# Recognition of a Listeria Imm40 Protein by a Minibinder

The target is an Imm40 family immunity protein from Listeria, or possibly one domain of it. Its site combines an exposed β-strand edge, an adjoining surface of aromatic and acidic residues, and parts of its helices.

Target sequence: MGVNEVAWHYSDVAQVINILTRNGYIILGGDVYQLLNNSIEVTYDNWYFNTEDNEEGIRLSEEKTKDYIESYYERFGENFIYSIVYKKI

Starting binder, 82 residues: MKEIIVKLSEEEFKIKIETRYLFREIENEFEELKKSGKLTKEKAKKLIKKAEEGMEEIMGDLPPPPNGEELISEMKNWLKEN

This is the structural model for those sequences.
Amino acid sequence: MGVNEVAWHYSDVAQVINILTRNGYIILGGDVYQLLNNSIEVTYDNWYFNTEDNEEGIRLSEEKTKDYIESYYERFGENFIYSIVYKKI
Amino acid sequence: MKEIIVKLSEEEFKIKIETRYLFREIENEFEELKKSGKLTKEKAKKLIKKAEEGMEEIMGDLPPPPNGEELISEMKNWLKEN
């Protein structure tokens, strides 16, 4: 069997992050996939970081996630999408 | 907002998870040893070897993941400078 994951384009992902953090979720990291003409390719690139399970941790996880994705977009361009790993605190 | 569904085969998922754990564990150890002042050239060489051998075993003929390549390069640069 396989696994399905949900991902978002750079233009949408900041809003997803804001929704998660406003609702008390801390972001643990995520995965990067590449959009091709007729397919989606696994890059095996990802990010992960630990923050405290509190309001400051939520804020830091949001900041670090946005920084990672902005850097990735700047370095590699618009043809990538991002999945987010998160948990409720 | 537009959700995009990524369909991963069992093998793609396995490779994703294995590479994540491999490089996360190596990076955590490398950074902890640096922060504590306990990183030696011998330990850095062992981490580099573990990363290179693990990546070859997991990926086979697939291109190496960028974050794994960047981590190995970072450790090699540390080794070169120390």

All structures and binding effects here are a model's predictions, not measurements.

The binder pairs its N-terminal strand with the target's V3, E5 and A7. Its helix 1 runs past the target's D31, Y44 and Y48, and its helix 3 meets the target's D45 and R75. Each round applies one or more edits to the best design so far, called the reference.

## The helices and the paired strand

Round 1 tests E70D, a probable improvement in binding. Both glutamate and aspartate at this helix 3 position form a salt bridge with the target's R75. The shorter side chain may hold that pairing with less flexibility, or let the helix sit closer. Elsewhere, binder R20, N28 and P66 gain contacts with the target's N46, Y48 and F76, respectively. The variant becomes the reference.

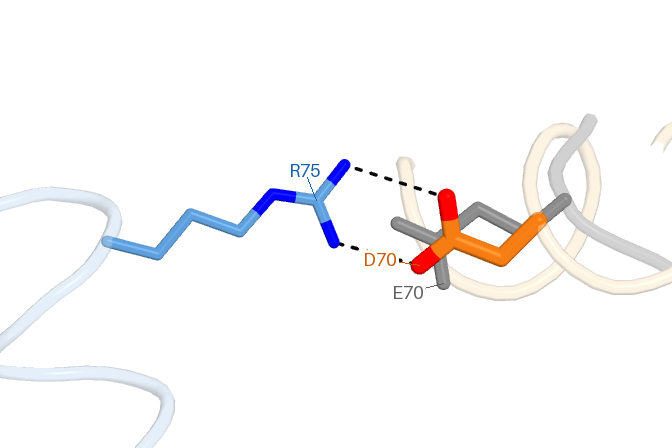
E70D beside the target's R75, with the old side chain in gray, the new one in orange and target residues in blue. Each close-up shows one of several predicted models, with close polar atoms joined by dashes; the text follows the consensus of the predictions, so the two can differ.

In round 2, the E27D variant's predicted binding parallels that of the reference. The glutamate in helix 1 only grazes the target's Y48, whereas aspartate forms a hydrogen bond to it. A bond at the rim competes with water, which may explain the lack of benefit. The edit is not retained.

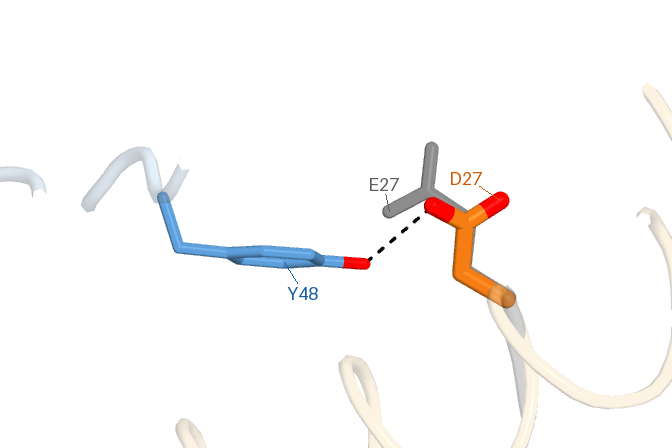
E27D and the target's Y48.

Round 3 combines V6A/L8F, which on this prediction would make binding much weaker. Both strand positions keep their backbone hydrogen bonds. However, alanine loses valine's contact with the target's I40, while the bulkier phenylalanine reaches the target's V3 and Y33. Binder K16 loses its hydrogen bond to that tyrosine, and binder N28 its bond to the target's Y48. A cavity, crowding or both could be responsible, and the pair is discarded.

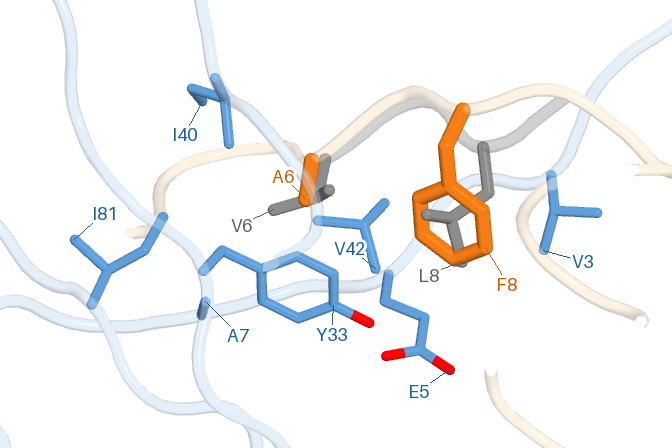
V6A/L8F among the target's V3, E5, Y33, I40 and V42.

Round 4 models I15R, and it appears to enhance binding. Isoleucine in helix 1 simply rests against the target's Y44. Arginine preserves that contact and adds a hydrogen bond to the same residue. Its long aliphatic stem and polar tip plausibly suit a tyrosine, which offers both a ring and a hydroxyl. I15R enters the reference.

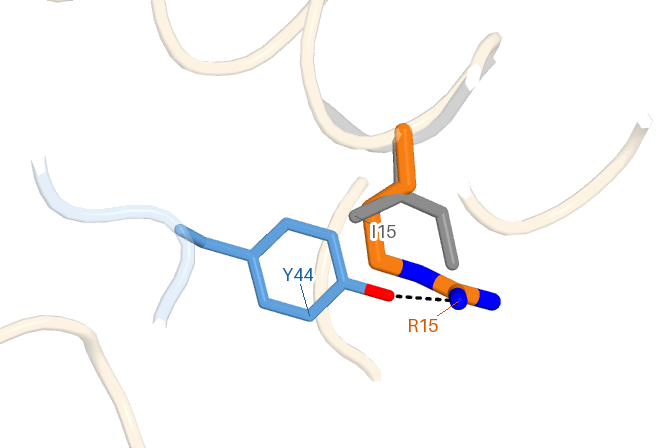
I15R and the target's Y44.

## The N-terminus and the acidic patch

Round 5 brings M1P/P66N/N67S, a probable gain in binding. At the binder's N-terminus, proline still lies against the target's D12, Q15 and V16 but no longer reaches I19, and binder K2 loses its backbone bond to that aspartate.

In helix 3, the new N66 bonds to the target's D45 through both backbone and side chain, which proline, lacking an amide hydrogen, cannot do. Binder S67 keeps the bonds to the target's D45 and N46 backbone, but gives up contact with Y68. Better hydrogen bonding around D45 is a reasonable explanation, although no edit is isolated. All three are carried forward.

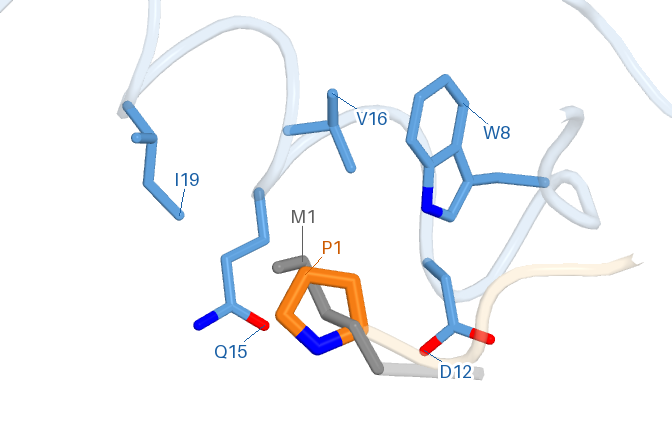
M1P beside the target's D12, Q15, V16 and I19.

In round 6, the L8I/K16Y/S67G variant is predicted to underperform the reference by a wide margin. Binder K16 forms salt bridges with the target's E5 and D31 and a hydrogen bond to Y33. Tyrosine replaces these with a hydrogen bond to D31 and extends to N46. Isoleucine shifts the strand's packing from the target's E5 toward V3, Y33 and V42, while glycine loses serine's packing against D45 and its bond to the N46 backbone. Any of these changes could contribute, and none is kept.

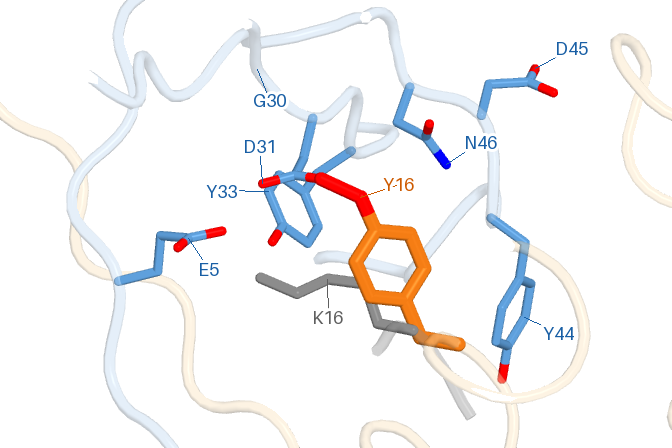
K16Y among the target's E5, D31, Y33, Y44 and N46.

Round 7 introduces E10K/K16A/E69K, which would leave predicted binding no different. Alanine gives up the salt bridges and hydrogen bond of binder K16, retaining only contact with the target's Y44. Binder K10 brushes the target's M1 and G2, position 69 stays out of steady contact, and binder L8 gains contact with the target's V42.

Unless these changes compensate, the salt bridges contribute less than their appearance suggests. Lost charge alone therefore seems unlikely to explain round 6. The reference stands.

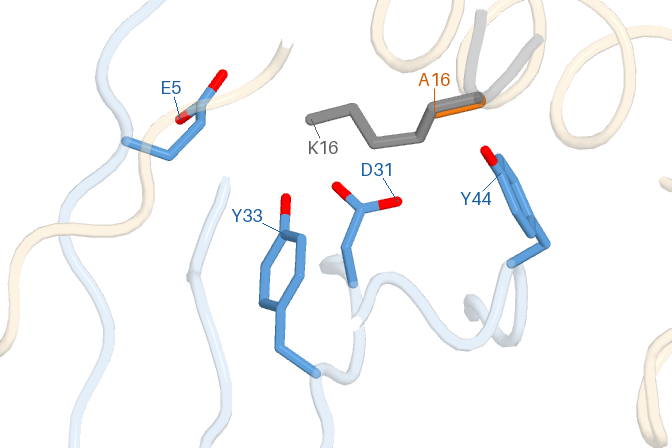
K16A with the target's E5, D31, Y33 and Y44.

Round 8 models E10D, and it appears to leave binding unaffected. Aspartate keeps glutamate's contact with the target's M1 and adds a hydrogen bond to the G2 backbone. Chain ends are often mobile, so a bond there may be worth little. The edit is set aside.

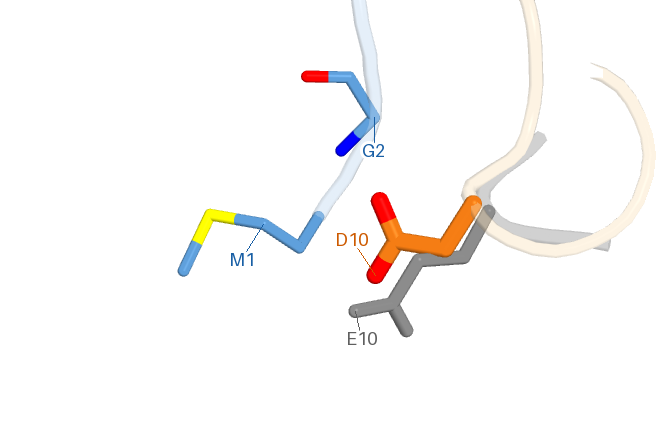
E10D beside the target's M1 and G2.

## The Y44 loop and the strand's polar side

Round 9 pairs F23Y/E27D, a probable improvement in binding. Phenylalanine in helix 1 only skims the target's Y44 and N46. Tyrosine bonds to the Y44 backbone and settles against N46, while binder D27 makes no steady contact. Binder T19 also gains contact with the target's Y44, and binder S67 a further bond to its D45.

Because E27D alone was neutral on an earlier reference, the added hydroxyl is the likelier cause, perhaps by fixing a loosely placed ring. Both edits join the reference.

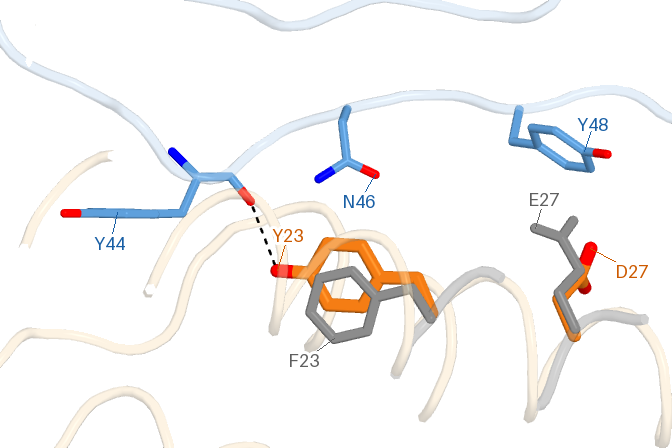
F23Y/E27D with the target's Y44, N46 and Y48.

In round 10, the K7N/K16V/P64M variant's computed binding matches the reference. Asparagine bonds to the target's N4, which lysine scarcely reaches, and loop position 64 remains without steady contact. Valine, like alanine before it, touches only the target's Y44. This again suggests that position 16 can do without its charge when the replacement is small. The edits are not adopted.

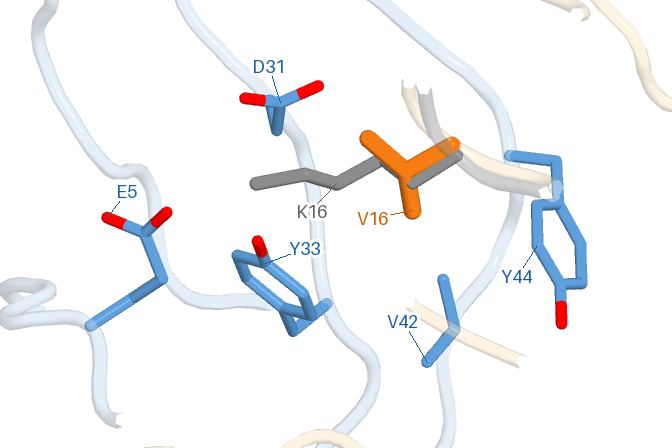
K16V with the target's E5, D31, Y33 and Y44.

Round 11 makes K7R, and on this prediction binding would be no different. Like lysine, arginine has only glancing contact with the target's V3 and N4. Exchanging one long cation for another offers no new partner, and K7 stays.

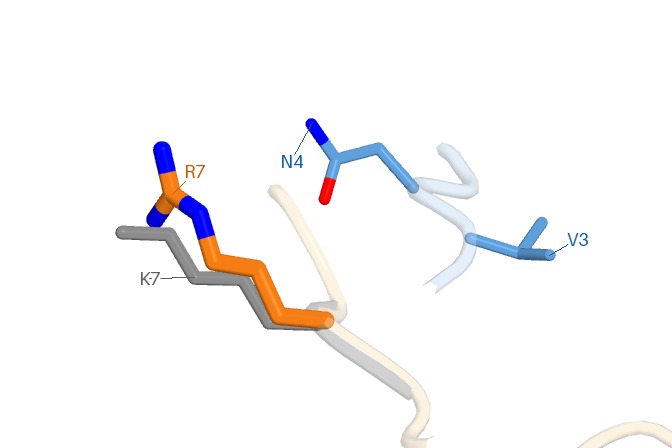
K7R near the target's V3 and N4.

Round 12 models E12D/L62F, which appears to impair binding severely. In helix 1, aspartate keeps glutamate's contact with the target's V42 and even adds a hydrogen bond to Y44. At loop position 62, phenylalanine loses leucine's faint contact with that tyrosine. These contacts do not explain so large a drop. Aspartate's poorer helix propensity or the ring's bulk might disturb the binder itself. Both edits are dropped.

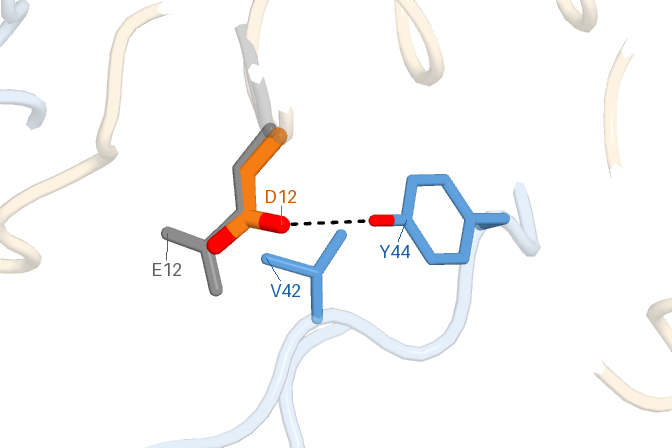
E12D beside the target's V42 and Y44.

Round 13 tries K7N/M59L, a probable wash for binding. Asparagine again bonds to the target's N4, and leucine in helix 2 takes over methionine's contact with the target's Y44. Either hydrophobic side chain seems adequate there, and the reference is unchanged.

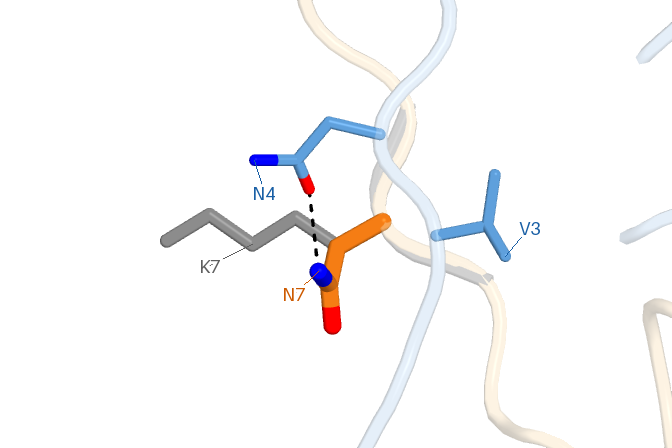
K7N with the target's V3 and N4.

In round 14, the K7N/R24S variant is expected to bind about as well as the reference. The bond to the target's N4 recurs, and serine, like arginine, lies against the target's Y48. Binder D27 and N28 gain hydrogen bonds to that tyrosine, and binder L8 touches the target's V42. The extra bonds may merely replace bonds to water. Neither edit is kept.

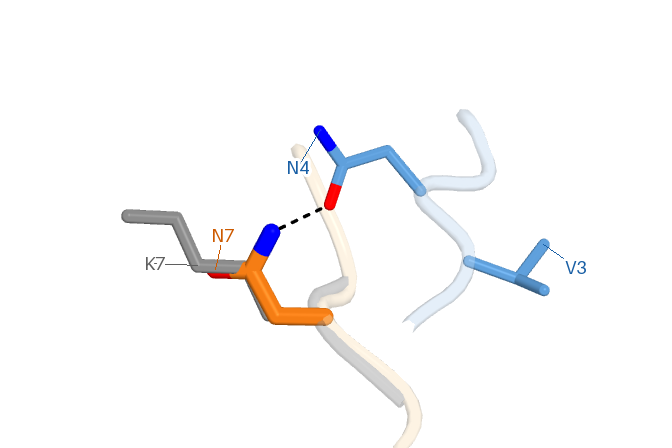
K7N beside the target's V3 and N4.

## The center of the site and its margins

Round 15 combines V6I/K16Y/T19D, which on this prediction would make binding far weaker. The complex can no longer be modelled with confidence, so new contacts cannot be described. In the reference, binder V6 fits against the target's Y33 and I40, binder K16 reaches its acidic patch, and binder T19 touches its Y44.

K16Y also featured in round 6, which casts suspicion on its bulk. Crowding by isoleucine, or an added negative charge near an acidic surface, could equally matter. The variant is discarded.

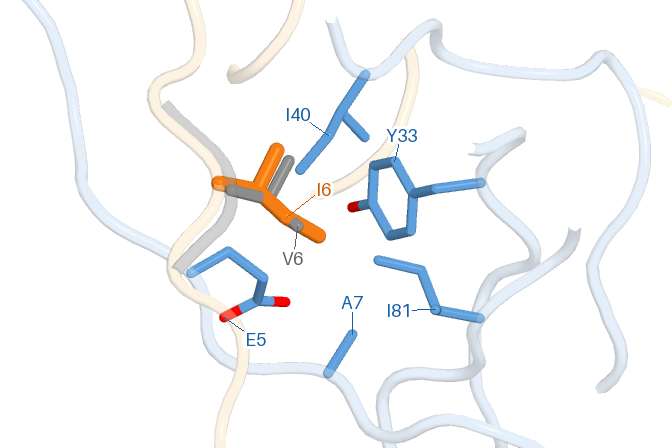
V6I with the target's E5, A7, Y33, I40 and I81.

Round 16 models P1N/R15L, and it appears to impair binding. Asparagine retains contact with the target's V16 but loses proline's contacts with D12 and Q15. Leucine rests against the target's Y44 without arginine's hydrogen bond, much as isoleucine did. This agrees with round 4, though the N-terminal edit may share the cost. Binder P1 and R15 remain.

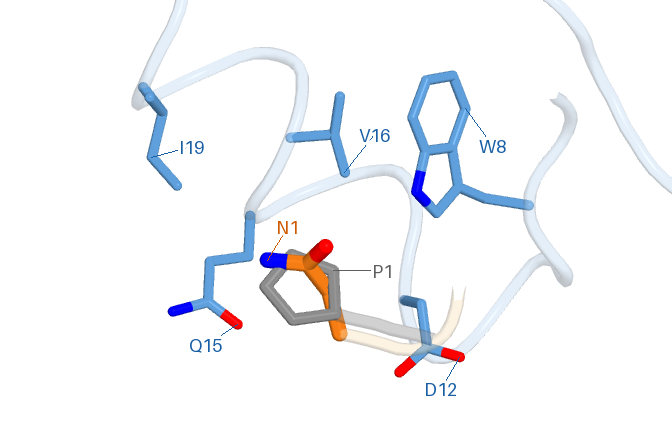
P1N beside the target's D12, Q15 and V16.

Round 17 tests T19W, a probable impairment of binding. Tryptophan keeps threonine's contact with the target's Y44 and bonds to its backbone. However, binder Y23 loses its own bond to that backbone and its contact with the target's N46, and binder S67 no longer nestles against the target's D45. The large indole seems to displace a well-placed neighbor one helical turn away. T19 is retained.

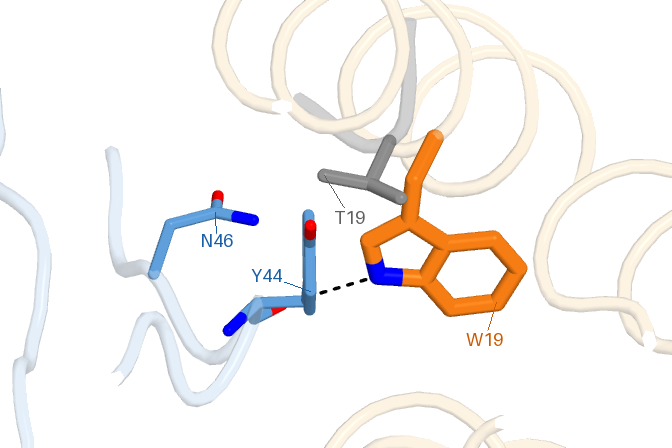
T19W with the target's Y44 and N46.

In round 18, the R24S/M59L variant's predicted binding parallels the reference. Serine preserves contact with the target's Y48, and leucine with its Y44. Binder D27 and N28 again form hydrogen bonds to Y48, again without evident benefit. The edits are not carried forward.

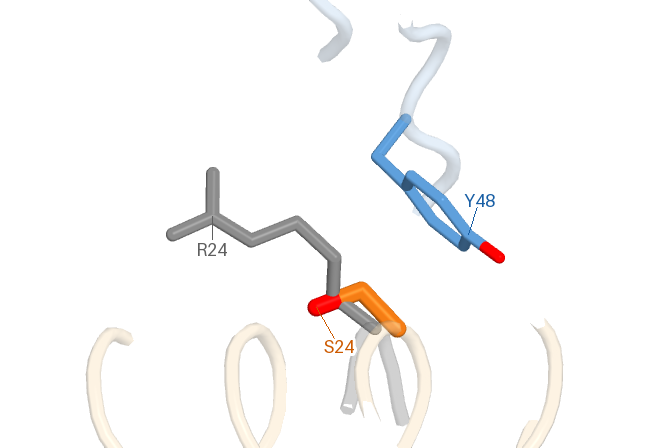
R24S and the target's Y48.

## What the target asks of a binder

The best design is the reference established in round 9, carrying M1P/I15R/F23Y/E27D/P66N/N67S/E70D. Its interface is modelled with confidence, and it is predicted to bind far better than the starting design.

Final binder: PKEIIVKLSEEEFKRKIETRYLYREIDNEFEELKKSGKLTKEKAKKLIKKAEEGMEEIMGDLPPPNSGEDLISEMKNWLKEN

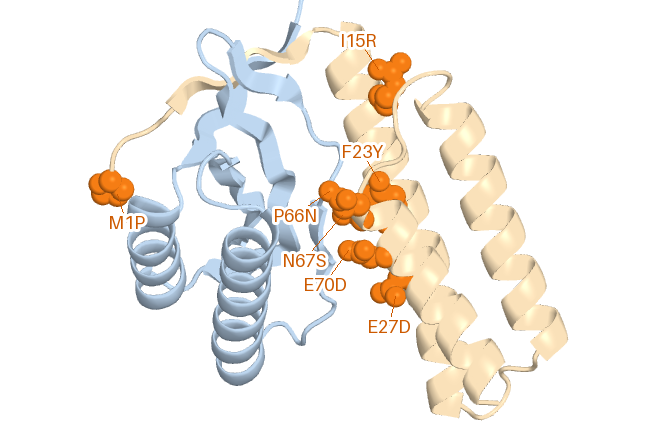
The final complex, with the target in pale blue, the binder in pale orange and side chains that differ from the start as orange spheres.

The predictions favor a binder strand paired through I4, V6 and L8, with valine and leucine retained at the latter positions. Around the target's Y44, they favor side chains that combine packing with hydrogen bonding: arginine at binder position 15 and tyrosine at 23, with a small threonine between them at 19. In helix 3, they favor aspartate at 70 facing the target's R75. They also favor the small polar N66 and S67 at the target's D45, tested together with proline at the binder's N-terminus.

Binder positions 7, 10, 24, 27, 59, 64 and 69 appear tolerant of the substitutions tried, and position 16 seems to accept small residues as well as lysine. Extra hydrogen bonds to the target's G2, N4 or Y48 bring no predicted gain.

The predictions argue against tryptophan at binder position 19. They also counsel caution with tyrosine at 16, reshaping of positions 6 and 8, and the E12D/L62F pair, although these were tested only in combinations. Overall, they favor new contacts that leave neighboring interactions intact.